The target is thiopurine S-methyltransferase from Allomyces macrogynus.

Target sequence: MMPATQKSLAEESAAITSHWERSWQAPAQMWDNGLPPPALIKVVNEGRVPTGRVLVPGCGGGYDLPVLASPSRFALGLDVSSIAVNKAHETLRTNNVPEDQAAVIKADFFTFTNADLPPQLVQQTVPAPNPKAAPQFDAMFDYTFLCSFPPAWRRRWATRTAELIKPGGILITLMCPLAVYRGGPPYALSVKIYRALMRDDFEELEMNECESLPGNIGVEMLALWRRKEAGATSA

Starting minibinder: LLTYKELMKIYREIMKEKFPELKKLVKEKLLEDFPDLSKEEREKEIEEMARDFMKRGEKRFKRALERNPELYEEDE

This is the structural model for those sequences.
Amino acid sequence: MMPATQKSLAEESAAITSHWERSWQAPAQMWDNGLPPPALIKVVNEGRVPTGRVLVPGCGGGYDLPVLASPSRFALGLDVSSIAVNKAHETLRTNNVPEDQAAVIKADFFTFTNADLPPQLVQQTVPAPNPKAAPQFDAMFDYTFLCSFPPAWRRRWATRTAELIKPGGILITLMCPLAVYRGGPPYALSVKIYRALMRDDFEELEMNECESLPGNIGVEMLALWRRKEAGATSA
Amino acid sequence: LLTYKELMKIYREIMKEKFPELKKLVKEKLLEDFPDLSKEEREKEIEEMARDFMKRGEKRFKRALERNPELYEEDE
Repeated sequence: MMPATQKSLAEESAAITSHWERSWQAPAQMWDNGLPPPALIKVVNEGRVPTGRVLVPGCGGGYDLPVLASPSRFALGLDVSSIAVNKAHETLRTNNVPEDQAAVIKADFFTFTNADLPPQLVQQTVPAPNPKAAPQFDAMFDYTFLCSFPPAWRRRWATRTAELIKPGGILITLMCPLAVYRGGPPYALSVKIYRALMRDDFEELEMNECESLPGNIGVEMLALWRRKEAGATSA
Repeated sequence: LLTYKELMKIYREIMKEKFPELKKLVKEKLLEDFPDLSKEEREKEIEEMARDFMKRGEKRFKRALERNPELYEEDE
């Protein structure tokens, strides 16, 4: 018999050790998978995303927008990168998404206002909203966006997120990467971090394991949060 | 070539040896992210999180093997 199997054992051990070390590091290909995540598709198909307006901050190539867009739900993608916005426009075009069901704009998540909204949303709003005020959405989908910020920015993200979601509205977080490692981006997150960030302005509705694209298996969970009502007092 | 079952056994043995190192990293991250936890709360969280990461790592390893079936023989 060839001695390759004994040499292979040493190679197998080294490969396993290397894989274990990578299990602690950031996923190498988390940022652009070219496809919408299965967890989003499932939650939309099960009718668990509100009708109305949905925000996708840091939308990248826009792969989530066609999943969210429908006759009863307008999906607005948002990114600071012109390259991302252009790719997202192409994604909407190639998926034949009607212009009255989705759009993408170049804007800063932390500062954009009603003045930045595309005509499709402005024309449908009665009365016309204050152009300097933060827009209001029925839902928001966060995926690979929070992890792009250093930890010092997390509370700013949480505060702005609460500002952009109507009382009673839904935040959908495909939480990732759920991992432990130093540095970033992407910066490692945990369910405990999300719960700490959301506790002030949101109520936890769901916290579930979920299906992932192959490169993200093991580092994701899906949570749904309800924006607290104005004047509600928590116990 | 080793079988899938034999590779999984070797993986689990290596992970068992590496578990204390994983717990140290989890402790480091908890101290950074949640400096206000009591020592008792932190020790409980370290154990829970480290075990969760062990499960997630195994899931990722199984996926890597499934994507590369030429690396092992089928179990009987």

Every structure and every effect on binding described here is a computational prediction, not a measurement.

We begin with p.Glu45Gln in the binder's second helix, where Glu45 forms a salt bridge with target Lys192. Checked in silico, this looks like a downgrade. Gln45 still lies against the lysine but cannot pair charges with it. Since glutamine is nearly the same shape, the negative charge is probably what matters.

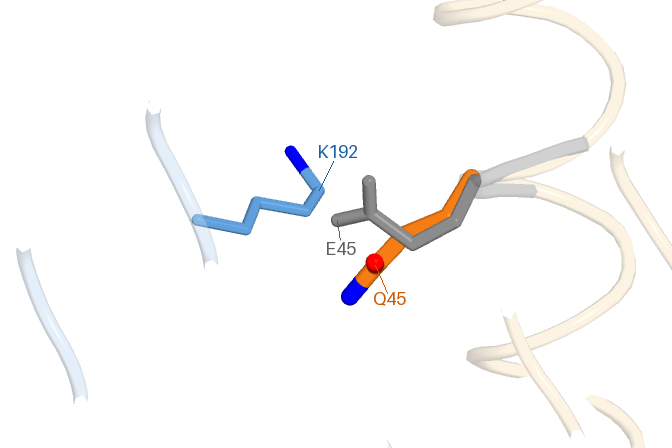
Binder p.Glu45Gln beside target Lys192, with the old side chain gray, the new one orange and target residues blue. The close-ups each come from a single predicted structure, whose polar contacts are dashed; the discussion ignores those that don't recur across predictions.

Next come p.Phe53Met, p.Arg60Thr and p.Phe61Glu, on the same helix. Phe53 covers target Leu178, Ala179 and Val180, Arg60 meets target Ser23 and Val219, and Phe61 rests on target Ile16 and His19. The variant is predicted to bind more weakly than the starting design. The binder shifts: Met53 loses Leu178, Thr60 sits by target Ile217 and Gly218, and Glu61 finds no lasting partner. Reduced nonpolar coverage may be responsible, though no single mutation can be blamed.

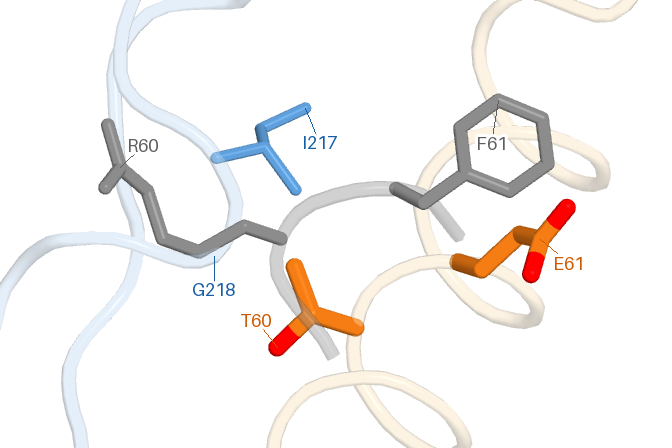
p.Arg60Thr and p.Phe61Glu with target Ile217 and Gly218, the old binder overlaid on the new pose.

Now take p.Ile14Glu with p.Arg56Ile. In the first helix, Ile14 touches target Ile16. In the second, Arg56 pairs with target Glu209, hydrogen-bonds to the Gly218 backbone and leans on Met221. The predicted association deteriorates, and no reliable placement of the binder emerges. Isoleucine cannot reproduce arginine's polar interactions, and glutamate is a poor partner for a hydrocarbon side chain, so either could contribute.

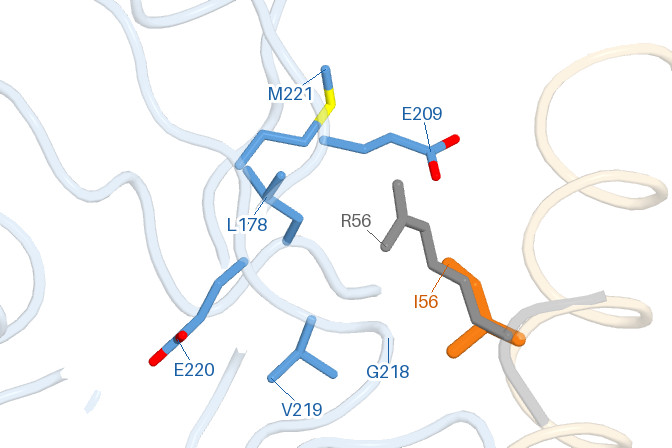
p.Arg56Ile amid target Leu178, Glu209, Gly218 and Met221.

The mutation p.Glu28Asp shortens a first-helix side chain that forms a salt bridge with target Arg182. In silico, it looks like a wash, and the starting design remains the current lead. Asp28 only grazes the arginine, which suggests that this bridge contributes little.

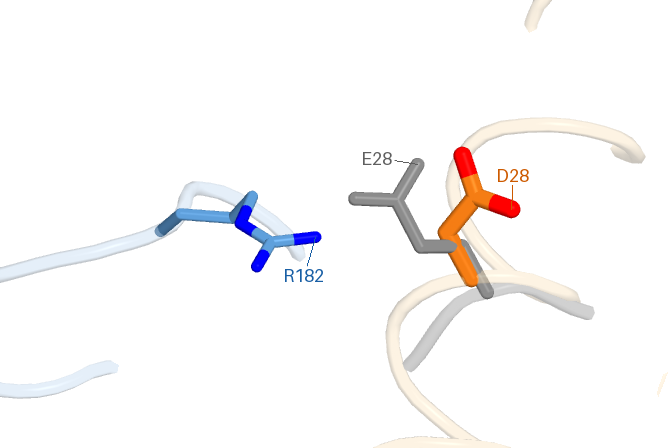
p.Glu28Asp beside target Arg182.

Consider p.Leu7Ser, p.Glu21Lys and p.Phe61Tyr together. Binder Leu7 brushes target Glu12 and Ile16, binder Glu21 has no steady partner, and Phe61 lies on target Ile16 and His19. The variant is predicted to bind about as well as the current lead, and is not kept. Ser7 and Lys21 remain peripheral, while Tyr61 keeps the ring's contacts and adds a backbone hydrogen bond with His19. The similar interface probably explains the similar result.

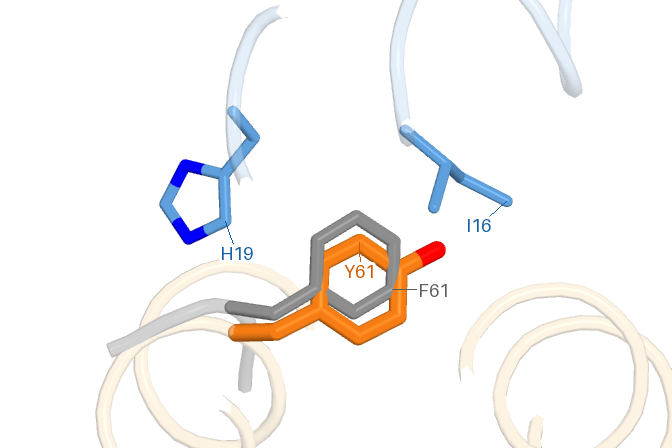
p.Phe61Tyr with target Ile16 and His19.

The next variant combines p.Phe34Lys and p.Arg60Asn. Phe34, in the loop between the binder's helices, nestles against target Lys192, Ile193 and Ala196, while Arg60 reaches target Ser23 and Val219. The modelled association deteriorates sharply, leaving no dependable pose. Lys34 would bring positive charge to a largely nonpolar site beside another lysine, and Asn60 has less reach than arginine. Either is a plausible cause.

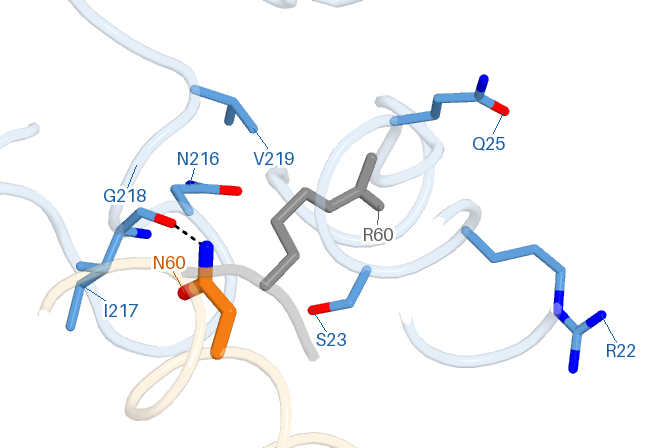
p.Arg60Asn near target Ser23, Ile217, Gly218 and Val219.

We turn to p.Glu21Gln, p.Val26Lys and p.Leu37Phe. Binder Glu21 makes no regular contact, Val26 in the first helix meets target Val180, and loop residue Leu37 touches target Lys192. Computationally, this looks like a major downgrade. The complex is too uncertain to read contacts from. A lysine forced against Val180 is a reasonable suspect, but the bulkier Phe37 could also interfere.

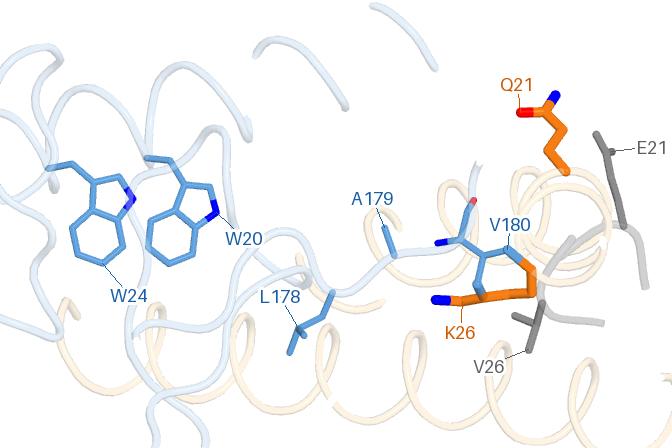
p.Val26Lys and p.Glu21Gln with target Trp20, Trp24 and Val180.

Now pair p.Leu37Glu with p.Phe53His. Leu37 offers target Lys192 only a nonpolar contact, and Phe53 covers target Leu178 through Val180. The variant is predicted to be a stronger binder and becomes the current lead. Glu37 forms a salt bridge with Lys192, and His53 keeps a ring against Ala179 and Val180 while trading Leu178 for target Trp24. The added charge pairing fits what we saw at position 45, although the two mutations cannot be credited separately.

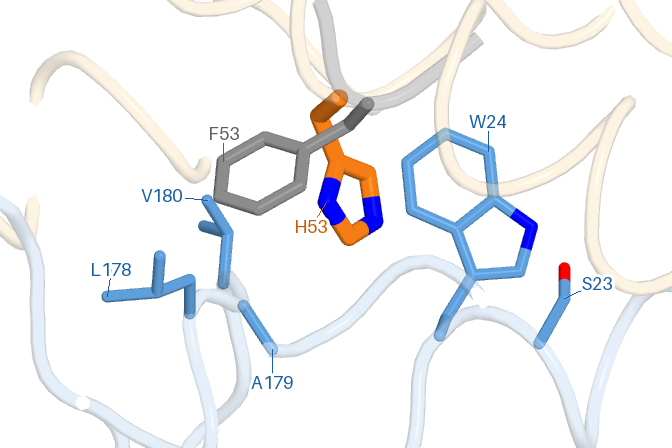
p.Phe53His with target Trp24, Leu178, Ala179 and Val180.

On this new background, p.Leu25Gln replaces a first-helix leucine that touches target Val180 and Arg182. The predicted association holds, and the current lead stays. Gln25 makes only glancing contact with Val180, while binder Lys29 settles against that valine and hydrogen-bonds to the backbone of target Ala188. These gains may offset the loss, even though Lys29 also approaches the like-charged target Arg154.

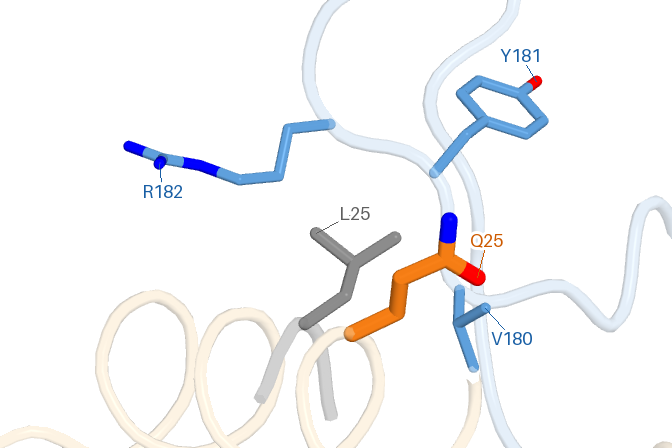
p.Leu25Gln beside target Val180, Tyr181 and Arg182.

The mutation p.Met15Ala trims a first-helix side chain lying against target Trp20 and Trp24. The computed result is no real change, so it is not carried forward. Ala15 scarcely reaches Trp20, and binder Lys18 gains a salt bridge with target Glu21. The methionine's contacts appear dispensable, or at least easily replaced.

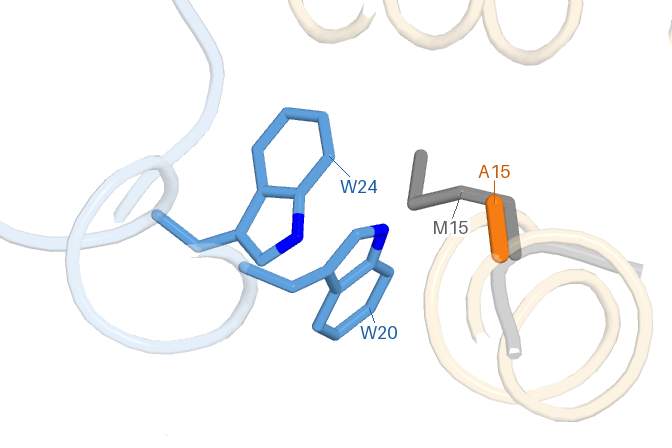
p.Met15Ala with target Trp20 and Trp24.

With p.Phe61Leu we return to the ring resting on target Ile16 and His19. The variant is predicted to be about as effective as the current lead, which stays in place. Leu61 has no steady contact, binder Ile10 and Tyr11 also leave Ile16, and binder Lys59 gains a salt bridge with target Glu209. Since tyrosine and leucine are both tolerated at position 61, this patch probably carries little of the interface.

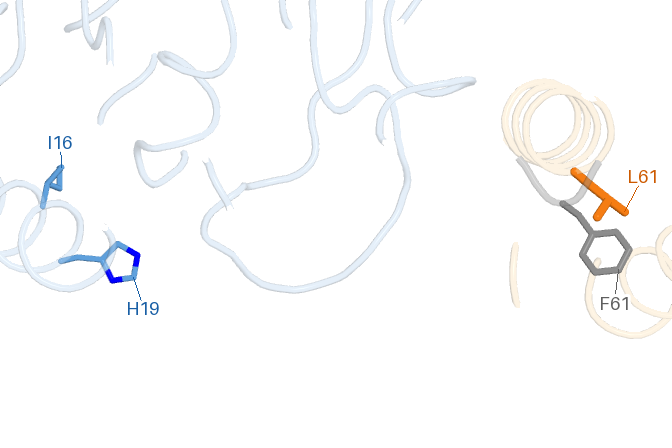
p.Phe61Leu with target Ile16 and His19.

Next are p.Ile14Met and p.Phe34Trp. Ile14 touches target Ile16, and Phe34 sits against target Lys192, Ile193 and Ala196. Predicted binding deteriorates greatly. Yet Trp34 keeps the same partners, and Met14 extends to target Thr17 and Trp20, so their own contacts do not explain the result. Binder Leu25 and Glu28 do lose their hold on target Arg182, hinting that added bulk disturbs the fit.

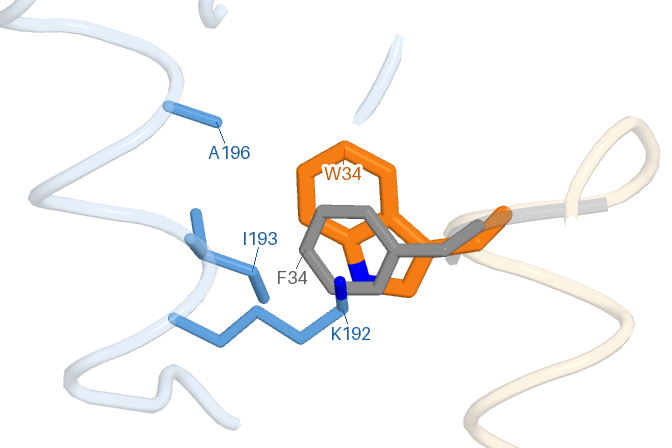
p.Phe34Trp against target Lys192, Ile193 and Ala196.

Now combine p.Leu25Gln, p.Lys29Ala and p.His53Tyr. Leu25 contacts target Val180 and Arg182, Lys29 skims target Val180 and Tyr181, and His53 meets target Trp24, Ala179 and Val180. In silico, this looks like an upgrade, and it becomes the current lead.

Tyr53 stays against Ala179 and Val180 and adds a hydrogen bond to the Ala179 backbone. Gln25 touches Val180, and Ala29 just brushes it. The binder shifts, and its first helix gives up contacts with target Ile16 and Trp20. Since p.Leu25Gln alone was neutral, the gain probably involves the tyrosine's hydrogen bond, the removal of a positive charge near target Arg154, or both.

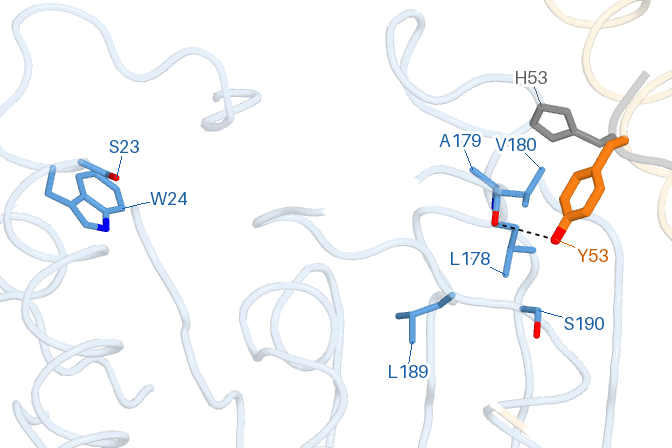
p.His53Tyr with target Trp24, Leu178, Ala179 and Val180.

From here we try p.Gln25Asn with p.Asp33Val. Gln25 lies against target Val180, and Asp33, at the end of the first helix, forms a salt bridge with target Arg154. The variant is predicted to be a much weaker binder, with no trustworthy pose. Valine cannot pair with arginine, and position 25 has already tolerated reduced contact. Losing Asp33 is therefore the likelier cause, though it is not tested alone.

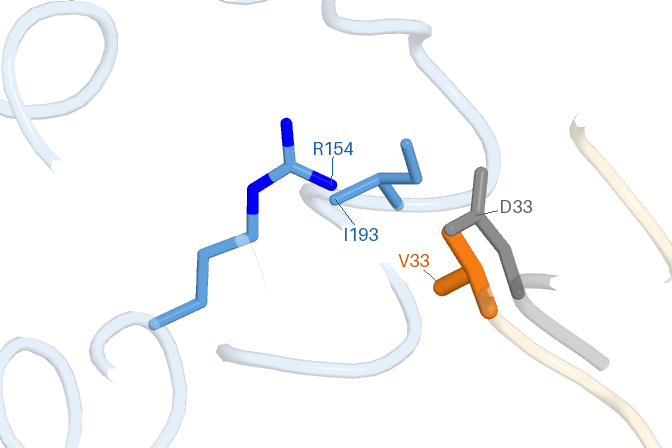
p.Asp33Val near target Arg154 and Ile193.

Consider p.Arg56Lys with p.Arg60Leu. Arg56 pairs with target Glu209 and contacts Gly218 and Met221, while Arg60 now hydrogen-bonds to the backbone of target Gly215 and Ile217. The modelled association weakens. The binder moves, Lys56 loses the salt bridge despite keeping its charge, and Leu60 lies against Ile217 and Gly218 without hydrogen bonds. This target loop seems to suit arginine's long reach and branched hydrogen-bonding tip.

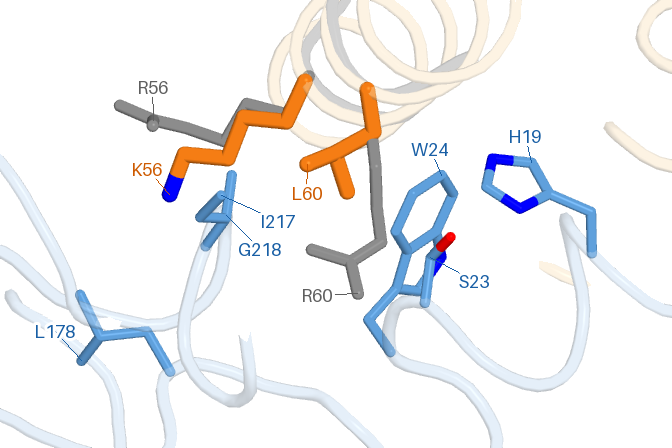
p.Arg56Lys and p.Arg60Leu with target Leu178, Ile217 and Gly218, the old binder overlaid on the new pose.

The mutation p.Arg63His changes a second-helix residue that lies against target Ile217. Checked in silico, it looks like an upgrade and is kept. His63 retains Ile217 and adds target Pro214. The arginine made no salt bridge here, and a compact ring plausibly fits these nonpolar side chains better.

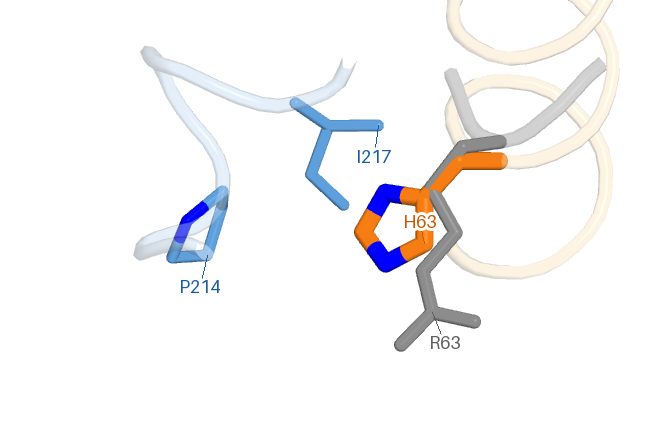
p.Arg63His against target Pro214 and Ile217.

This variant is the best design overall, and is predicted to bind far better than the starting one, with a confidently modelled interface. It carries p.Leu25Gln, p.Lys29Ala, p.Leu37Glu, p.Phe53Tyr and p.Arg63His.

Final sequence: LLTYKELMKIYREIMKEKFPELKKQVKEALLEDFPDESKEEREKEIEEMARDYMKRGEKRFKHALERNPELYEEDE

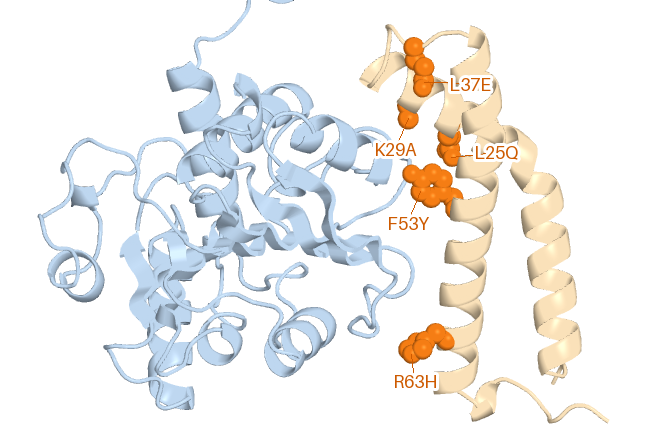
The final complex, with the target pale blue, the binder pale orange and side chains that differ from the start as orange spheres.

The predictions favor a binder that holds the region around target Lys192 with acidic side chains: Glu37 and Glu45 for the lysine itself, and Asp33 for Arg154. Among them, Phe34 covers target Ile193 and Ala196. On the second helix, they favor Tyr53 against target Ala179 and Val180, Arg56 for Glu209 and the Gly218 backbone, Arg60 for the backbone of Gly215 and Ile217, and a histidine at position 63 against Pro214 and Ile217. Contacts with target Ile16, Trp20 and Arg182 appear optional.

The predictions argue against neutralizing binder Glu45. They also caution against removing Asp33, replacing Arg56 or Arg60, putting lysine or tryptophan at position 34, or putting lysine at position 26, although each of these warnings rests on variants with more than one mutation.